# Shaping a minibinder around the Phe16 face of an RNA methyltransferase

A helix-borne phenylalanine stands out in the binding site on ribosomal RNA large subunit methyltransferase H from Thermodesulfovibrio yellowstonii. In the starting design, a 76-residue minibinder, side chains from the binder's helices and tail gathered around its ring.

Target sequence: MYRFKIYYPGKTKAKFIKEGIDHYIKLLSPFAKVELIELKEGHGDKEKVTEEESKTILNSLKGDFILLHRDGKSLSSTEFADFIKDKSLTQFVIGGVYGVNEAVFKAASFRLSLSSLTFTHEISRLLLLEQLYRAITIIHGKSYHY

Starting binder: GLEAELARFQNPELAKEEVRKAVSSPKARARLKRLKREFAKNPGLFGQWIMELAAAAADVPGAEQLSKDFSEEDLQ

Predicted starting complex, target first:
Amino acid sequence: MYRFKIYYPGKTKAKFIKEGIDHYIKLLSPFAKVELIELKEGHGDKEKVTEEESKTILNSLKGDFILLHRDGKSLSSTEFADFIKDKSLTQFVIGGVYGVNEAVFKAASFRLSLSSLTFTHEISRLLLLEQLYRAITIIHGKSYHY
Amino acid sequence: GLEAELARFQNPELAKEEVRKAVSSPKARARLKRLKREFAKNPGLFGQWIMELAAAAADVPGAEQLSKDFSEEDLQ
Repeated sequence: MYRFKIYYPGKTKAKFIKEGIDHYIKLLSPFAKVELIELKEGHGDKEKVTEEESKTILNSLKGDFILLHRDGKSLSSTEFADFIKDKSLTQFVIGGVYGVNEAVFKAASFRLSLSSLTFTHEISRLLLLEQLYRAITIIHGKSYHY
Repeated sequence: GLEAELARFQNPELAKEEVRKAVSSPKARARLKRLKREFAKNPGLFGQWIMELAAAAADVPGAEQLSKDFSEEDLQ
């Protein structure tokens, strides 16, 4: 059984995103345990929020992690499936509303881009879970459920 | 219905045409935003649709303008 740990600042507030996250966690449950790790949000202006949240991220993770970042590498669904296939634990970081600082960016073992489009931080949480479900269907040779 | 709309975006050439229209036409952009609100009512379909749209956008000049349309503020 795979384990996915997903770290991000704050709670998911948008109802449709919460429902979508729950949907994909349910679909993943025969194959993977998903842990959502909601870290403390930063407060203040952009710089203060970014620095506080980045410090919390670095203090909270041990081991390798994949940073979701628009400047990261794009992978096909097959490439992403291959990337996670042989790992029992994969850790992901999604930045808050203002993203992460350079220390988090450089500390990531891999930087992943989901799209050239800029998504909000909460939408990125949903999209990561959709991509994990898609990858699991590829690994197990199953049809994607609509 | 929404499944038919998703199937359209799963066709790469149709998806690119929808993105091209949205970049150049306020009416087409508004239609895309309405479609986003409809897909948000079914989050499983929303995730699939938005990823197909994003894949199409990678090949369409000017598509980065649409990033403002992917805010959850419009989905309350």

All structures and binding effects here were computed, not measured, and may be mistaken.

That phenylalanine was the target's Phe16. Binder helix 4 ran past it and across target Tyr24, Leu127 and Tyr146, while helix 5 met the target loop containing Leu117, Thr118 and Phe119. Each candidate was compared with the parent sequence, the best design up to that point.

## Helices 4 and 5 and the tail

When the binder took on Q48M, its predicted engagement with the target was severely impaired. Gln48, in helix 4, had rested against target Tyr144 and Tyr146, whereas the candidate could not be placed reliably. Methionine lacks glutamine's polar amide, which may matter beside these tyrosines.

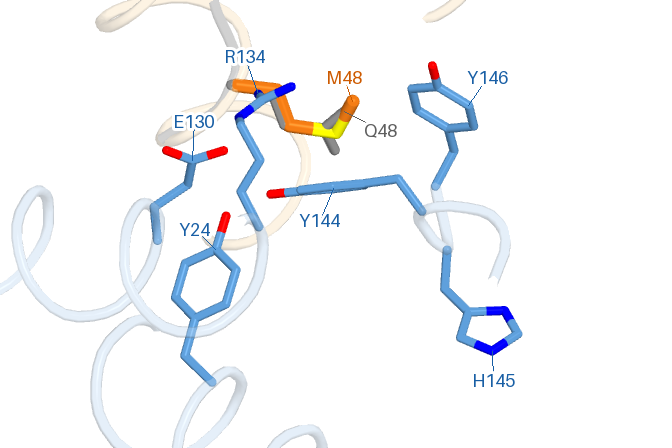
Q48M is overlaid on the parent's pose near target Tyr144 and Tyr146, with the old side chain gray, the new one orange and target residues blue. These views use one predicted model apiece and draw its polar contacts as dashes; the text counts only contacts that most of the models share.

For A63M, the predicted call was reduced binding. Ala63, in helix 5, had only grazed target Leu117, and the candidate's position on the target was uncertain. There may have been too little room for a long side chain.

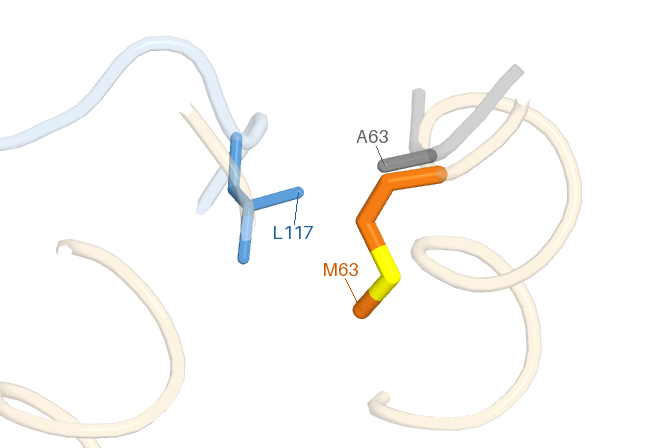
A63M is shown beside target Leu117.

With P43F and E64Q in place, the modelled binder fared far worse and found no dependable binding mode. Pro43, in helix 4, had lain against target Glu19 and Gly20, while Glu64 in helix 5 merely brushed target Leu117. A phenyl ring might crowd the target helix, but the two effects could not be separated.

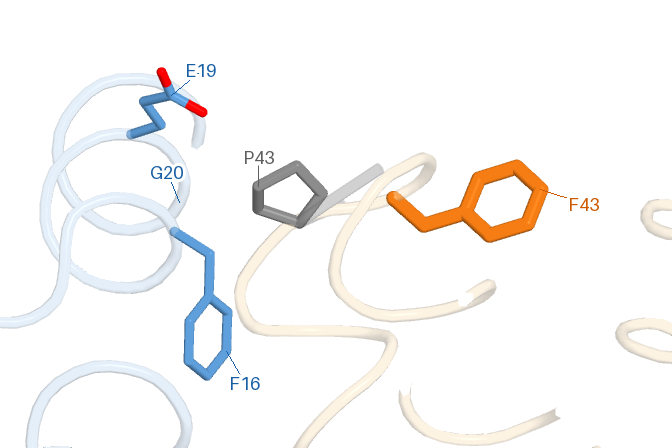
P43F is overlaid on the parent's pose near target Phe16, Glu19 and Gly20.

Once A57V and L75K were in the sequence, expected affinity was lower. Ala57 in helix 4 had touched target Leu117, and Leu75 in the tail had covered target Phe16. No trustworthy complex emerged; either the branched valine or a charge beside the ring could have been responsible.

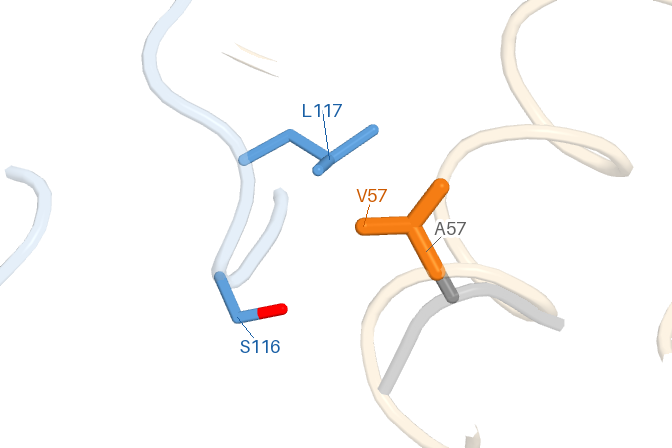
A57V is overlaid on the parent's pose near target Ser116 and Leu117.

With E72R, the binder was predicted to bind less avidly. Glu72, in the tail, had contacted target Ala14, Phe16 and Ile17 and hydrogen-bonded to Thr120, despite the like charge of target Glu122 nearby. Reversing the charge looked attractive, yet left the placement uncertain. Arginine may have fitted this largely nonpolar patch poorly. None of these candidates replaced the starting design.

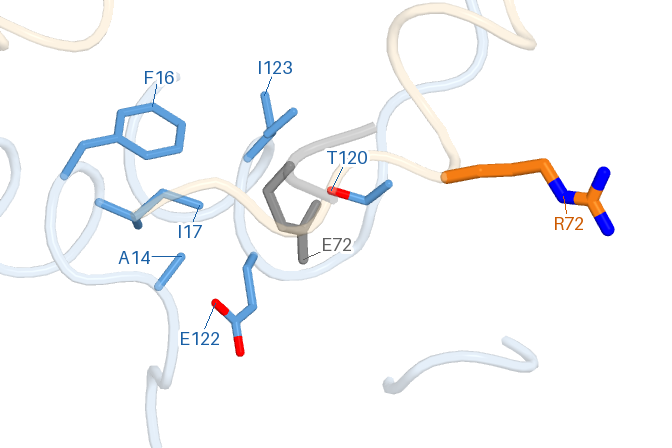
E72R is overlaid on the parent's pose near target Phe16, Thr120 and Glu122.

## The surfaces around target Tyr24 and Phe16

When G47A was introduced, predicted engagement was enhanced. Gly47, in helix 4, had scarcely reached target Tyr24, Leu127 and Glu130. Alanine settled against target Tyr24, Leu126 and Glu130, and the binder's Gln48 also gained contact with Glu130. The methyl group probably filled a small gap, and alanine favors a helix more than glycine does. G47A joined the parent sequence.

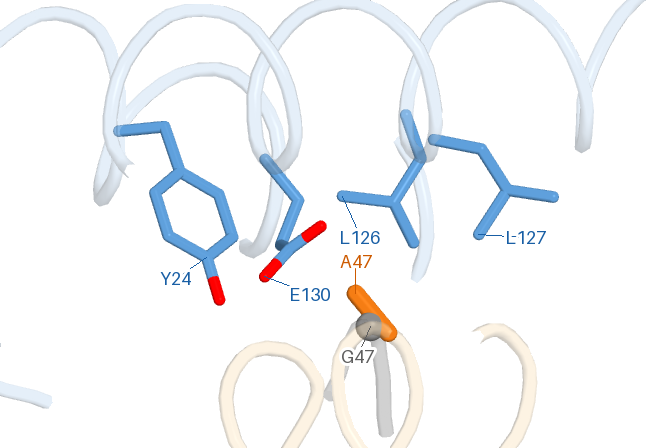
G47A is shown among target Tyr24, Leu126, Leu127 and Glu130.

The prediction for E3L with E72F was essentially no difference in binding. Position 3, in helix 1, made no lasting target contact either way. Phe72 kept contact with target Phe16 and Ile123, shedding both the hydrogen bond to Thr120 and the repulsion from Glu122. Binder Phe46 and Gln48 also lost contacts. Gains and losses may have cancelled, and neither change was kept.

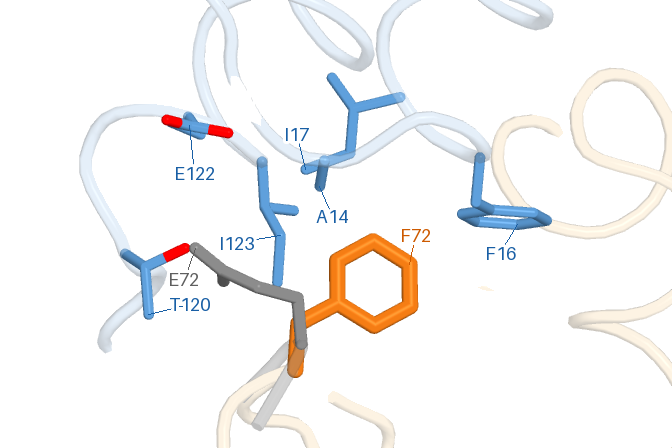
E72F is shown near target Phe16, Thr120, Glu122 and Ile123.

Carrying G44V, A54G, A58G and E72L, the binder bound better in the model. In helix 4, Val44 traded glycine's backbone hydrogen bond to target Tyr24 for nonpolar contact with His23, Tyr24 and Tyr146. Gly54 and Gly58 formed backbone hydrogen bonds to target Ser116, and binder Leu53 reached target Leu117, suggesting that the helix drew closer without the two methyl groups. Leu72 lay against target Phe16 and Ile123 without a charge conflict. Binder positions 46, 47 and 48 gave up some contact. All four changes went forward, with no way to credit any one.

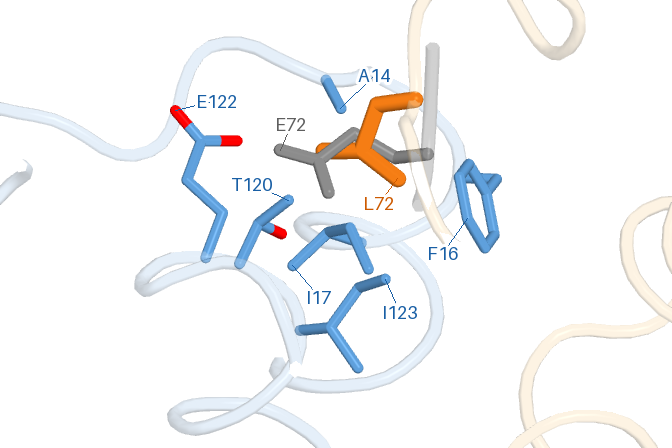
E72L is shown near target Phe16, Thr120, Glu122 and Ile123.

## The face of helix 4 and its surroundings

Once Q48M was placed in this new parent sequence, computed affinity was much lower. Gln48 had been touching target Tyr144, and methionine again left the complex poorly defined. The same result in two backgrounds suggested a real preference in the model at this position.

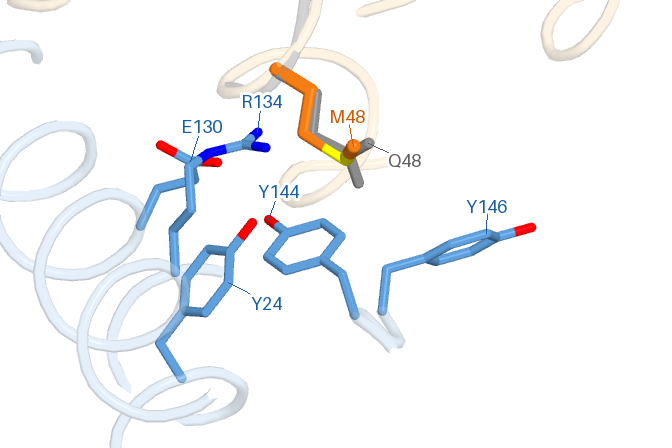
Q48M is overlaid on the parent's pose near target Glu130, Tyr144 and Tyr146.

With A47L and G54A, the binder was expected to bind far less avidly, and no credible arrangement was found. Ala47 had fitted against target Leu126 and Glu130, and Gly54 had hydrogen-bonded to target Ser116. Both changes added bulk where helix 4 came close, so either might have pushed it away. They were dropped.

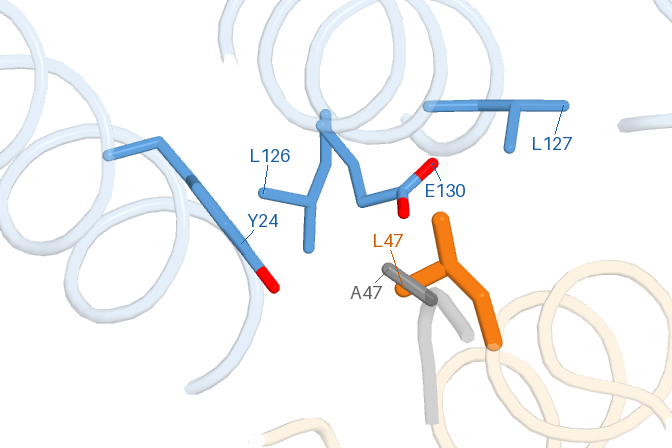
A47L is shown among target Tyr24, Leu126, Leu127 and Glu130.

When the binder took on L72A, predicted engagement was roughly preserved. Alanine touched target Thr120 instead of Phe16 and Ile123. Binder Val44 gained a backbone hydrogen bond to target Tyr24, while binder Phe70 lost target Leu117. A large side chain thus seemed unnecessary at position 72, though the parent sequence kept leucine.

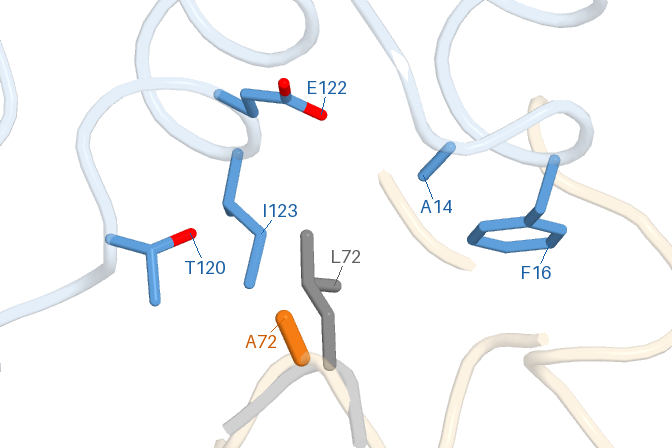
L72A is shown near target Phe16, Thr120 and Ile123.

For I50A with D69L, the predicted call was stronger binding. In helix 4, Ala50 still met target Phe119 but no longer reached Leu127, and position 69 in helix 5 stayed clear of the target. Binder Gln48 regained target Glu130, while Leu72 lost target Ile123. These contacts did not readily explain the gain. Both changes were adopted.

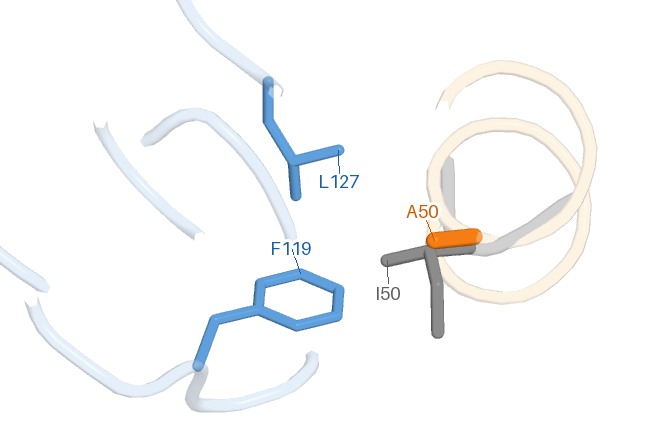
I50A is shown beside target Phe119 and Leu127.

With M51V in place, the modelled binder held the target less well. Met51, in helix 4, had spanned target Leu114, Leu127 and Gln131, but valine reached only Gln131. New contacts from binder Ala50 and Leu72 did not compensate. Methionine's length and flexibility appeared useful for reaching the leucines, and it stayed.

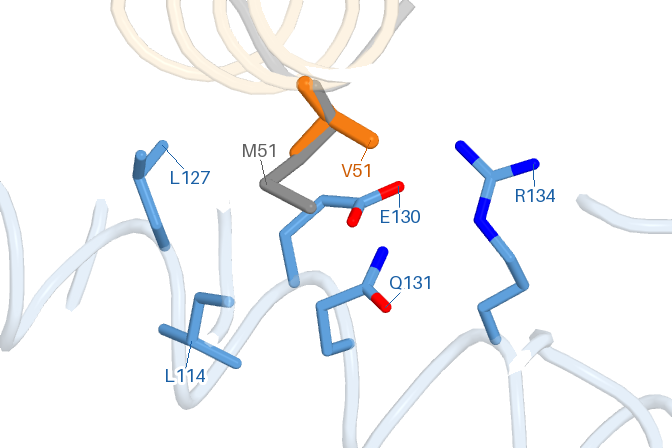
M51V is shown near target Leu114, Leu127 and Gln131.

## Helix 3 and the tail

Once K36A was in the sequence, predicted affinity was higher. Neither residue at this helix 3 position touched the target consistently. Elsewhere, Leu72 gained contact with target Phe16, Ile17 and Ile123, while Met51 lost target Leu114 and Leu75 lost target Ile123. The benefit was presumably indirect, perhaps through the binder's own fold. K36A was carried forward.

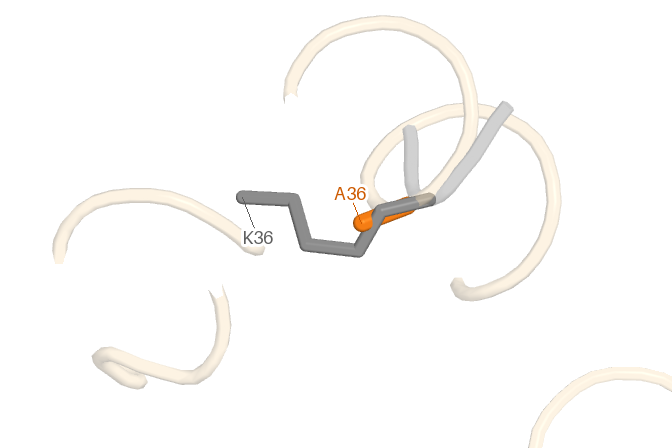
K36A is shown with no target residue close enough to be drawn.

With Q48A and L75A, the binder was predicted to bind much less avidly. Ala48 lost target Tyr144 and only skimmed Glu130, Ala75 let go of target Phe16, and Leu72 withdrew from target Phe16, Ile17 and Glu122. Gains elsewhere, including a salt bridge from binder Glu52 to target Arg134, were not enough. Loosening two separate patches probably cost too much, and the pair was rejected.

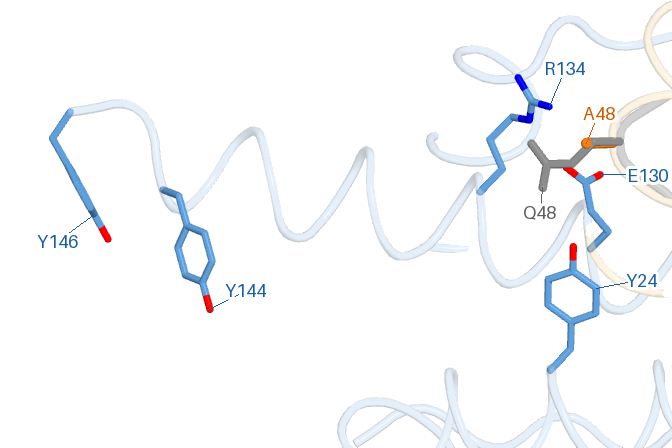
Q48A is shown near target Glu130, Arg134 and Tyr144.

## Helix 4 and the flanking contacts

When E3Y, P43A, L45K and S67M were introduced together, predicted engagement was impaired. Tyr3 lost glutamate's faint contact with target Tyr146. Ala43 retained target Phe16 but not Glu19 or Gly20. Lys45 hardly reached target Tyr146, which leucine had covered, and Val44 lost that ring too. Met67, in helix 5, still touched target Thr118 but could not make serine's hydrogen bond to its backbone. Gln48 gained a hydrogen bond to target Tyr144, but the scattered losses apparently outweighed it, and the set was discarded.

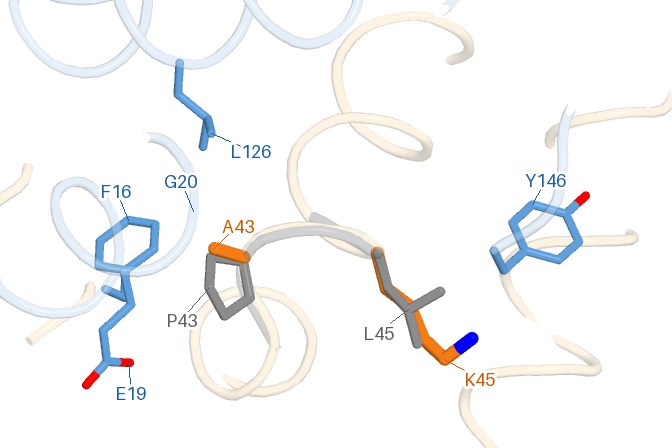
P43A and L45K are shown near target Phe16, Glu19, Gly20 and Tyr146.

The prediction for A47Y was sharply reduced binding. Tyrosine hydrogen-bonded to target Tyr24, Glu130 and Tyr144, but gave up alanine's contact with Leu126. Binder Val44 lost its hydrogen bond and contact with target Tyr24, and Leu45 lost target Tyr146. The ring probably displaced its neighbors, showing why new hydrogen bonds need not improve a design. Alanine remained.

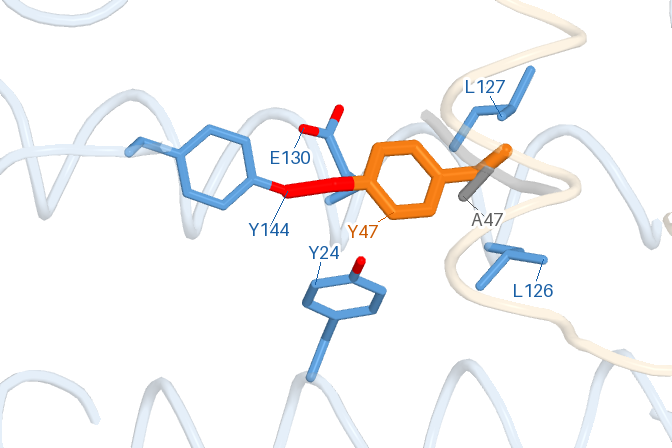
A47Y is shown among target Tyr24, Leu126, Glu130 and Tyr144.

With A57P in place, the binder bound far worse in the model and could not be positioned with any certainty. Ala57 had rested on target Leu117. Proline lacks a backbone NH and may have distorted helix 4 between the glycines that bonded to target Ser116. The change was not kept.

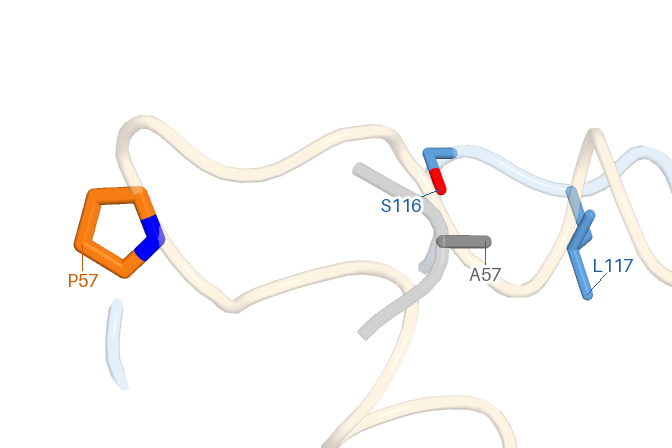
A57P is overlaid on the parent's pose near target Ser116 and Leu117.

Once Q48A alone was in the sequence, expected affinity was lower. Alanine touched target Tyr146 but abandoned Glu130 and Tyr144. This isolated a cost at position 48 and hinted that L75A had deepened the earlier loss. Since methionine also fared poorly, both glutamine's reach and its polarity probably counted.

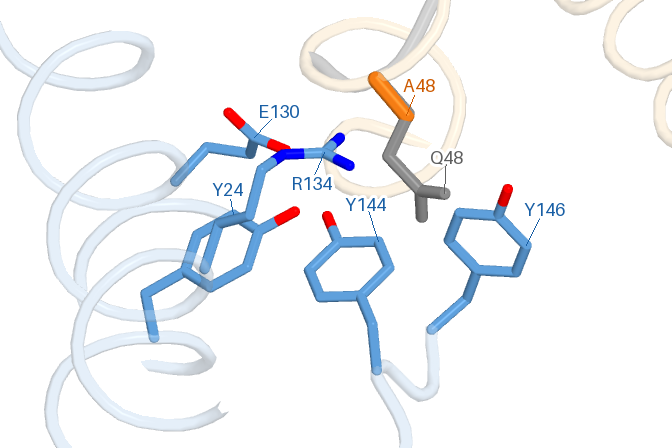
Q48A is shown near target Glu130, Tyr144 and Tyr146.

## The complete interface

The best design was the candidate that introduced K36A, which also carried G44V, G47A, I50A, A54G, A58G, D69L and E72L. It was predicted to bind far better than the starting design, with a confidently modelled interface.

Final binder: GLEAELARFQNPELAKEEVRKAVSSPKARARLKRLAREFAKNPVLFAQWAMELGAAAGDVPGAEQLSKLFSLEDLQ

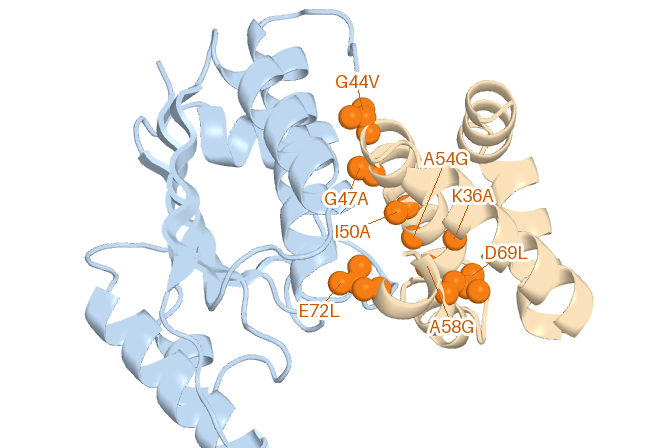
The whole final complex is shown with the target pale blue, the binder pale orange and side chains that differ from the start as orange spheres.

The predictions favored a close-fitting helix 4. Its clearest preferences were alanine at 47 against target Leu126 and Glu130, glutamine at 48 between target Glu130 and Tyr144, and methionine at 51 reaching target Leu127 and Gln131. Small residues at 50, 54, 57 and 58 suited the target loop from Ser116 to Phe119, and Val44 suited target His23 and Tyr24, although most of that evidence came from combined changes.

Around target Phe16, the favored design used nonpolar Pro43, Phe46, Leu72 and Leu75, with some latitude in size at 72. It also kept Leu45 against target Tyr146 and Ser67 bonded to target Thr118. The predictions argued against bulk at 47, methionine or alanine at 48, valine at 51, proline at 57, methionine at 63 and arginine at 72.